Designing a minibinder for a Bc2l-C N-terminal domain

The binder covers a surface made mostly of beta strands, with an exposed strand edge flanked by polar and hydrophobic side chains. This surface belongs to a Bc2l-C N-terminal domain-containing protein from Enterobacterales. All structures and outcomes here are computed predictions, and none comes from an assay.

Target sequence: MTIILKSINKTLKTSFNEWMDIEGLSLDLTPYSLKKSGRALIILNVPSPYATGNNYPNVSFAITMNSEVLANGSISYSFKKPDSAGRIPITLQTDLDLTKVLGTVQARWSTARGSTGHIDSYCSISAIIDEGK

Starting binder, 78 residues: MDQEEYIDLQIEIMEELEKEDDYVVVGSYNQSSPSPGRSKLVFLLYNEDTGETRYLTLEFDNDDDDYEFVMDEFRRRR

A model of the two together, with the target as the first chain:
Amino acid sequence: MTIILKSINKTLKTSFNEWMDIEGLSLDLTPYSLKKSGRALIILNVPSPYATGNNYPNVSFAITMNSEVLANGSISYSFKKPDSAGRIPITLQTDLDLTKVLGTVQARWSTARGSTGHIDSYCSISAIIDEGK
Amino acid sequence: MDQEEYIDLQIEIMEELEKEDDYVVVGSYNQSSPSPGRSKLVFLLYNEDTGETRYLTLEFDNDDDDYEFVMDEFRRRR
Repeated sequence: MTIILKSINKTLKTSFNEWMDIEGLSLDLTPYSLKKSGRALIILNVPSPYATGNNYPNVSFAITMNSEVLANGSISYSFKKPDSAGRIPITLQTDLDLTKVLGTVQARWSTARGSTGHIDSYCSISAIIDEGK
Repeated sequence: MDQEEYIDLQIEIMEELEKEDDYVVVGSYNQSSPSPGRSKLVFLLYNEDTGETRYLTLEFDNDDDDYEFVMDEFRRRR
């Protein structure tokens, strides 16, 4: 059983209304994609995100592979300045069949309604890989 | 349902919850996954009278994530 993990600890923002890469949060699963059997559990952990804006500030996160969204989750706030009490942790997970995996798993994020999404602390993406026999 | 539709739905439900005098709505989040194909939509509520924090959770299959189904679940659970 193999564990791979990528993490960042830096300040990032997005105001785009389409899925954008979260720099540094990618896993190259190509070395595992030609197996006869096996599975991977993918976990995206964003423990302290927030959003700012004037219209129900929001930010969405996704685990993606190529153009496919494998899992997603969104945060929205009822007020435009969510201070210290406005950090809502996001943990997303999905599993993959290693006989079908080709490529890179990438964390992505997006916003709506003119919001700005923020990361300013530790985030990680990890894979727990069971290669089978 | 895509992420913009989830945001719009979160906001609509938060606006309905904000009409209630009993609760201050803090925010909302959702999570969905194609495996096992379930979605969860959660609203974080605070009751100023009792001091209690509550989570209102709507749970549904991804295949049943249309607007009317989710709103029916909300009306049932609220």

The binder's first strand pairs with the target's backbone at N72, S74, S76 and S78. Its first helix lies alongside, reaching target W19, Y56, N58 and R113. Each variant is made from the current lead, the best design so far, and compared with it. Mutations always refer to the binder.

1. Problem: Is V26K/Q31H predicted to bind better or worse than the starting design? Solution: Worse. Both positions lie in the first strand. K26 keeps the backbone pairing with target S78 and adds contact with S84 and A85. H31 loses the glutamine's hydrogen bond to the backbone of target T91 and only grazes its neighbours. That lost bond may matter, but the effects of the two mutations cannot be separated.

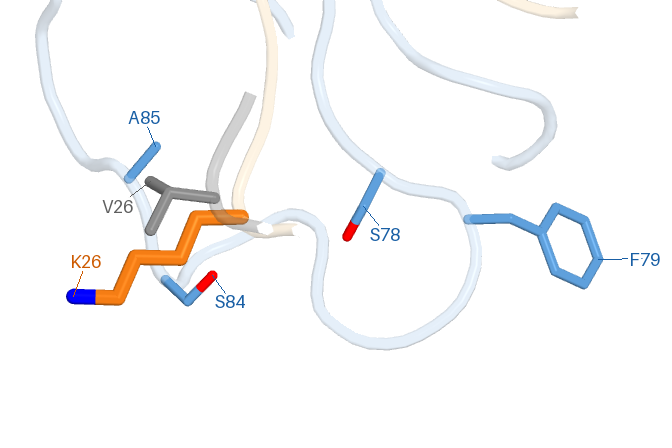
V26K is shown with the old side chain in gray, the new one in orange, and target S78, F79, S84 and A85 in blue. Each close-up shows one of several predicted models, with close polar atoms joined by dashes; the text counts only contacts that most of the models share.

2. Problem: Is E18P predicted to improve on the current lead? Solution: No, it is a large step backward. E18, in the first helix, hydrogen-bonds to target Y56, while proline finds no lasting partner. Binder E15 picks up a bond to Y56, but M14 loses contact with that ring. Proline lacks a backbone amide hydrogen, so it probably disturbs the helix as well.

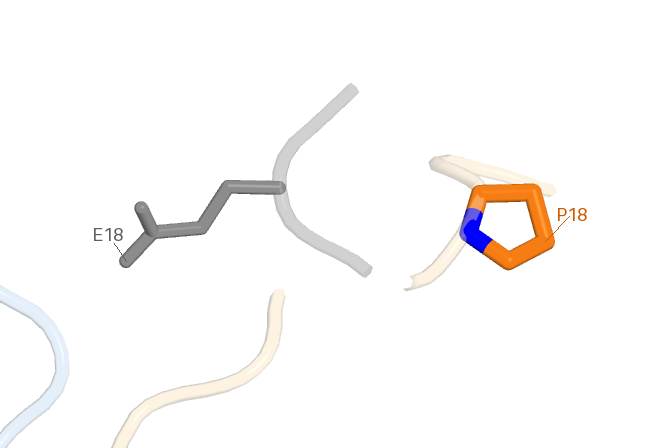
E18P is shown with the old binder laid onto the new pose and no target residue near enough to draw.

3. Problem: Is I7L expected to bind worse than the current lead? Solution: Yes, it is worse. From the helix, I7 rests against target N58 and S74, whereas leucine keeps only N58. Binder Q3 also loses its packing against target W19 and S60. The two side chains are equal in size, which suggests that isoleucine's branching fits this spot better.

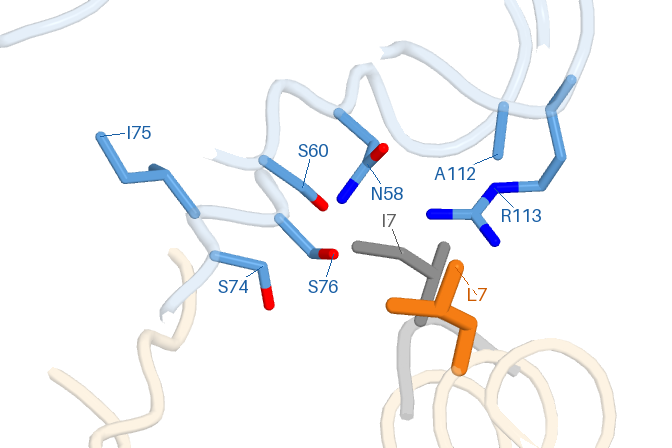
I7L is shown among target residues including N58, S60, S74 and A112.

4. Problem: Which word fits the predicted binding of V25Y, stronger or weaker? Solution: Weaker. At this strand position, both residues lie against target S78 and make a backbone hydrogen bond with it. Binder E18 even gains a bond to S78, so the contacts do not explain the decline.

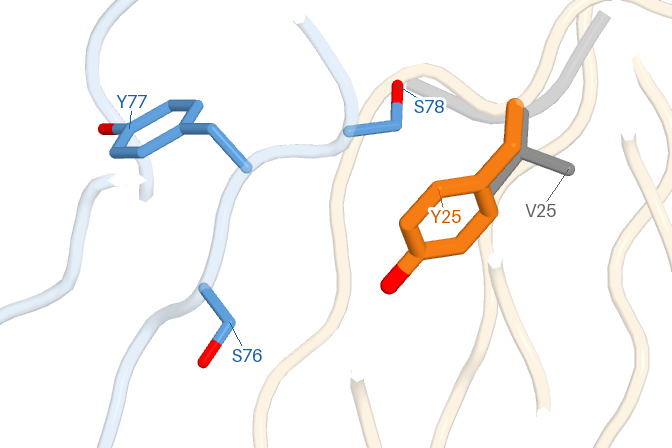
V25Y is shown beside target S76, Y77 and S78.

5. Problem: Does G27L leave predicted binding unchanged? Solution: No, it goes down. This strand glycine only skims target S76, Y77 and S78, while leucine reaches Y77 and I88. The added hydrophobic contact does not pay off, perhaps because a bulky side chain crowds the paired strands. The starting design remains the lead.

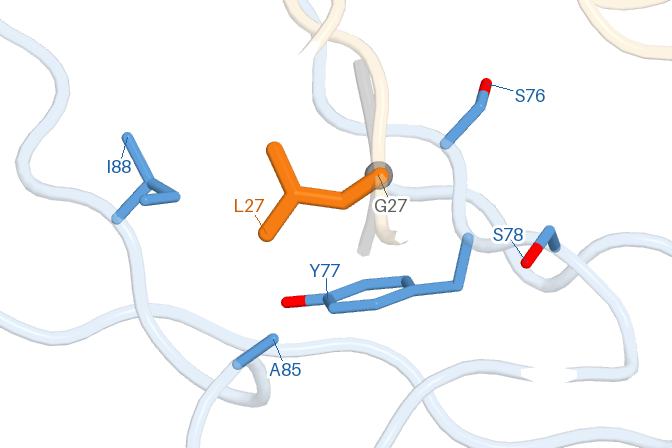
G27L is shown with target S76, Y77, S78, A85 and I88.

6. Problem: How does N30T/S32V stack up against the current lead on predicted binding? Solution: Ahead of it. T30 retains the hydrogen bonds to target S74, and V32 adds side-chain contact with target N72 to the existing backbone pairing. Binder Q3 gains bonds to target S60 and S110, and binder S33 to the backbone of Q93. Threonine and valine are beta-branched and favor strands, so they may steady the pairing, though neither can be credited alone. Both mutations are carried forward.

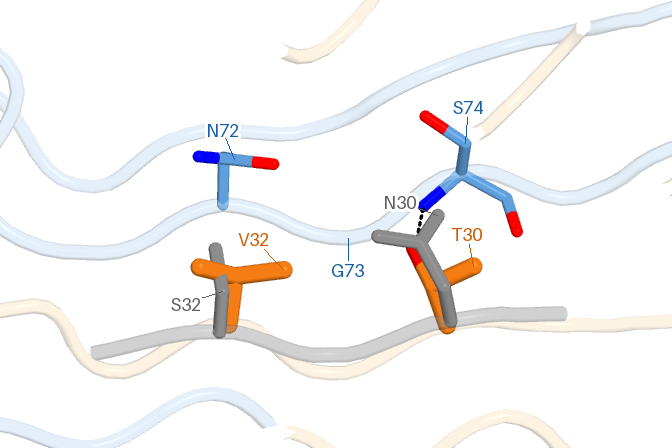
N30T/S32V is shown along target N72, G73 and S74.

7. Problem: Is Q31F/V32H predicted to bind better or worse than the current lead? Solution: Far worse. H32 preserves the strand's contacts with target N72, but F31 gives up the bond to the backbone of target T91 and makes little contact in return. Both variants that replace Q31 lose this bond and fall behind. That points to a role for the glutamine's amide, although each carries a second mutation.

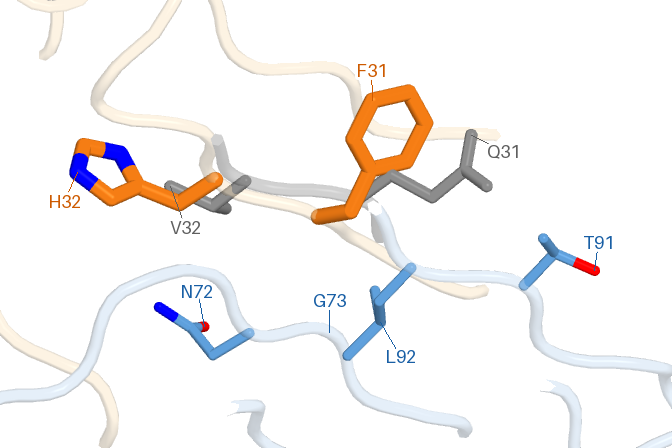
Q31F/V32H is shown near target N72, G73, T91 and L92.

8. Problem: Is M14W/E15K a predicted improvement on the current lead? Solution: No, it is a long step backward. In the helix, W14 keeps methionine's contacts with target S76, Y77 and S78 and adds Y56. K15 loses the hydrogen bond that E15 makes to Y56 in this lead, and binder Q10 lets go of target S76. The large ring may displace the helix, or the charge reversal may be responsible.

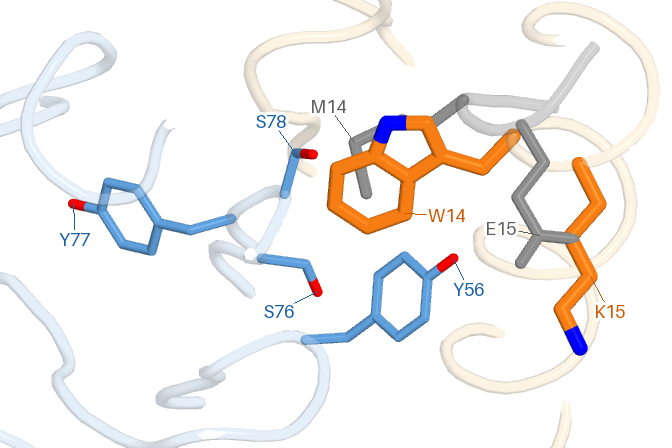
M14W/E15K is shown with target Y56, S76, Y77 and S78.

9. Problem: Is Y29L modelled as a worse binder than the current lead? Solution: Yes, much worse. The strand's Y29 lies across target I75 and I88. Leucine touches I88 and I90 instead, and binder S33 loses its bond to target Q93. A broad aromatic ring seems to cover this hydrophobic patch better than a shorter aliphatic side chain.

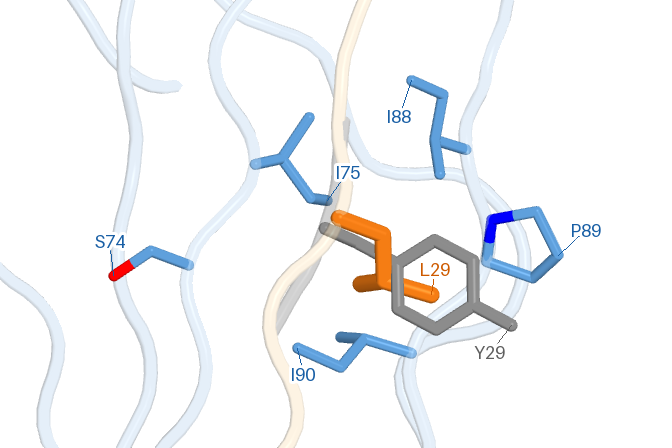
Y29L is shown with target S74, I75, I88, P89 and I90.

10. Problem: Is the computed binding of V32L/P36A stronger or weaker? Solution: Weaker. L32 makes the same kinds of contact with target N72 as valine, and loop position 36 has no stable target contact before or after. The contacts offer no clear cause. Losing valine's strand preference or proline's rigidity could contribute.

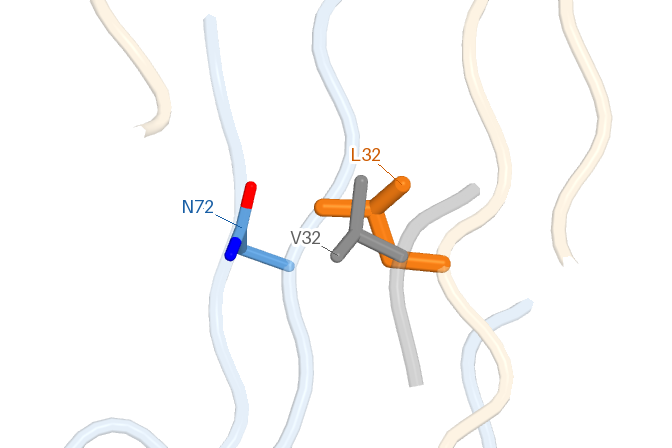
V32L is shown next to target N72.

11. Problem: Does I7D/S33I leave predicted binding unchanged? Solution: No, it drops sharply. In the helix, D7 trades packing against target S74 for a hydrogen bond to N58, and binder Q10 loses its hold on target S76. At the strand's end, I33 forfeits serine's bond to the backbone of target Q93. Burying a charge and removing a useful hydroxyl are both plausible costs.

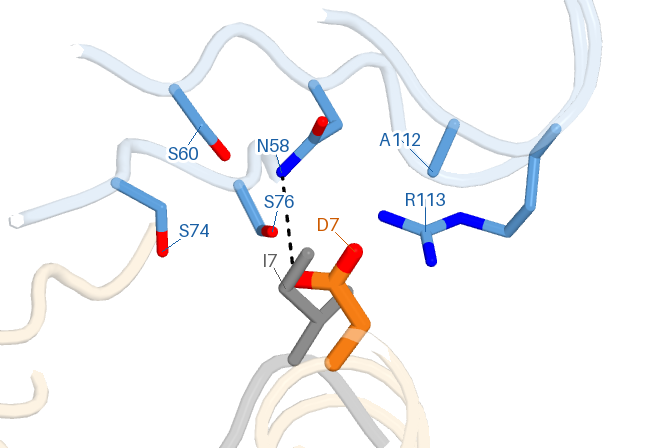
I7D is shown among target residues including N58, S74, S76 and R113.

12. Problem: Where does V25A stand against the current lead on predicted binding? Solution: Behind it. Alanine still hydrogen-bonds to target S78 through the backbone but loses valine's packing there. New contacts elsewhere, with target K80, K81 and A85, do not make up the difference. Since tyrosine also falls short at this position, valine's intermediate size or strand preference may be what suits it.

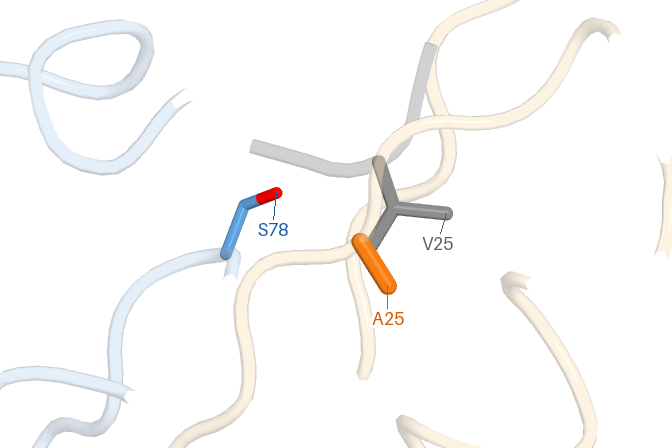
V25A is shown beside target S78.

13. Problem: Would T30R be expected to bind better or worse than the current lead? Solution: Far worse. Arginine keeps the backbone pairing with target S74 and forms side-chain hydrogen bonds to N72 and S74. However, binder I7 loses contact with S74, and binder Q10 loses its bond to that residue's backbone and its packing against target S76. The long, charged side chain probably disrupts the way the helix sits beside the strand.

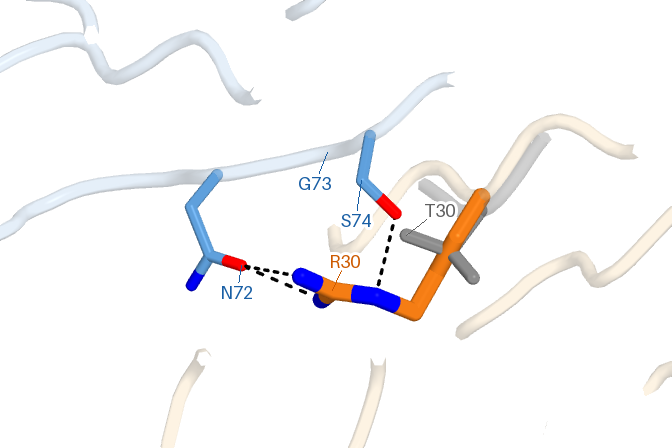
T30R is shown with target N72, G73 and S74.

14. Problem: Is I7D/V25A predicted to improve on the current lead? Solution: No, it is a large step backward. D7 replaces nonpolar contact with hydrogen bonds to target N58 and S74, while A25 again loses packing against target S78. V25A alone costs less, so the aspartate likely adds to the damage. Its new bonds may not repay the cost of stripping water from a carboxylate.

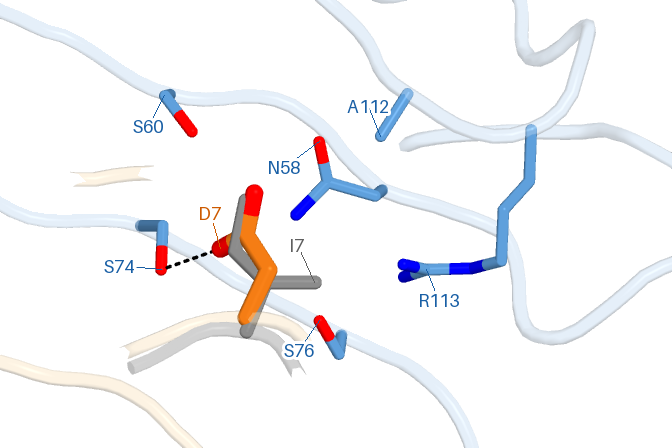
I7D is shown with target N58, S60, S74, S76, A112 and R113.

15. Problem: Is I11V predicted to bind worse than the current lead? Solution: No, it is better. In the helix, valine touches target Y56 and R113 just as isoleucine does. Binder Q3 gains contact with target N72 and loses its bond to S110. These changes do not clearly explain the gain, though a smaller side chain may let the helix settle more comfortably. I11V joins N30T/S32V in the lead.

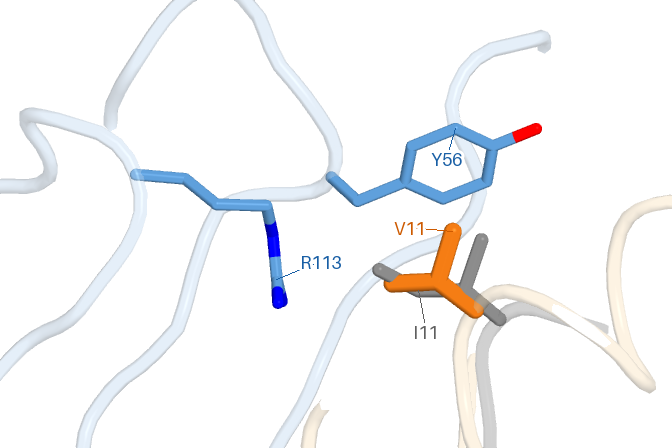
I11V is shown with target Y56 and R113.

16. Problem: Which describes the predicted binding of P34K, stronger or weaker? Solution: Stronger. In the loop after the first strand, proline simply rests against target L70. Lysine keeps that contact, adds V69, forms a salt bridge with target E68 and pairs with the backbone of L70. Binder Q31 and S33 gain contacts with target L92 and T94 respectively, although binder V32 loses its packing against N72. Both the positive charge and the freed backbone amide plausibly help. P34K is carried forward.

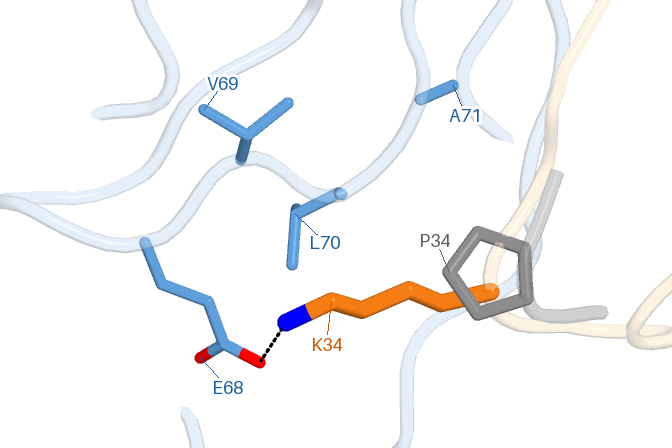
P34K is shown alongside target E68, V69, L70 and A71.

17. Problem: How does S35A compare with the current lead on predicted binding? Solution: Roughly level. The loop's S35 hydrogen-bonds to target T94 and D95. Alanine keeps only the backbone pairing with D95 from those bonds and rests its methyl group against that residue. The hydroxyl therefore appears dispensable. The lead is unchanged and retains S35.

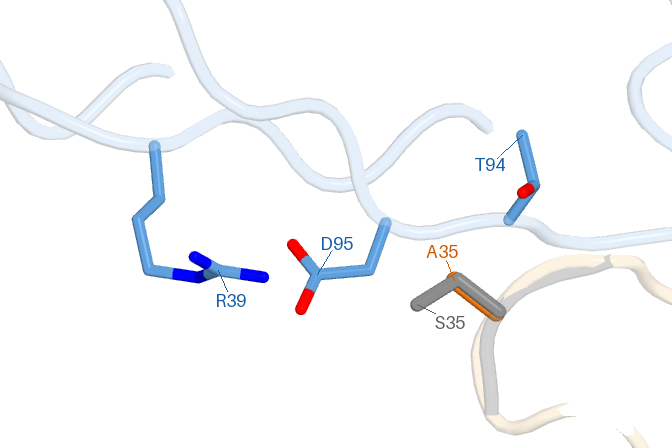
S35A is shown with target R39, T94 and D95.

The best design overall is I11V/N30T/S32V/P34K. It is predicted to bind far better than the starting design, and its interface is modelled with confidence.

Final sequence: MDQEEYIDLQVEIMEELEKEDDYVVVGSYTQVSKSPGRSKLVFLLYNEDTGETRYLTLEFDNDDDDYEFVMDEFRRRR

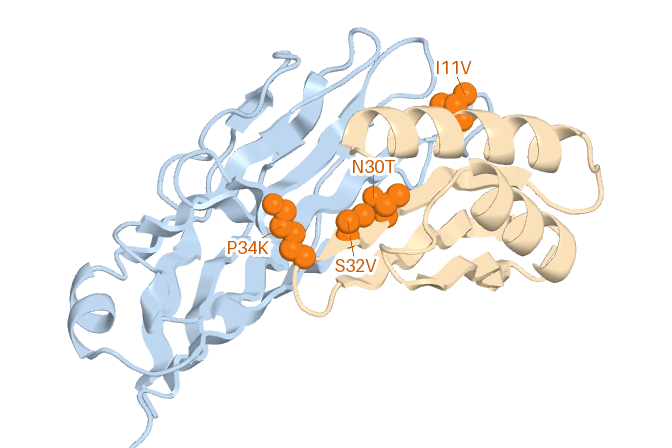
The whole final complex is shown with the target in pale blue, the binder in pale orange, and the side chains that differ from the start as orange spheres.

For this target, the predictions favor a binder strand whose positions 26, 28, 30 and 32 pair with the backbone of target S78, S76, S74 and N72. Along that strand they prefer valine at 25, glycine at 27, tyrosine at 29 over target I88, and the beta-branched combination of T30 and V32. Binder Q31 and S33 appear useful as polar partners for the target stretch from T91 to T94. Lysine at 34 extends the interface to target E68 and L70, while position 35 accepts serine or alanine.

On the helix, the predictions favor isoleucine at 7 against target S74 and the smaller valine at 11 against target Y56. Binder Q3, Q10 and E18 supply hydrogen bonds, and M14 covers target S76 to S78. The predictions argue against proline at 18, aspartate at 7, arginine at 30, leucine at 7, 27 or 29, and the M14W/E15K pair. Extra bulk or new hydrogen bonds are not enough by themselves, so check what each mutation does to the neighbouring contacts.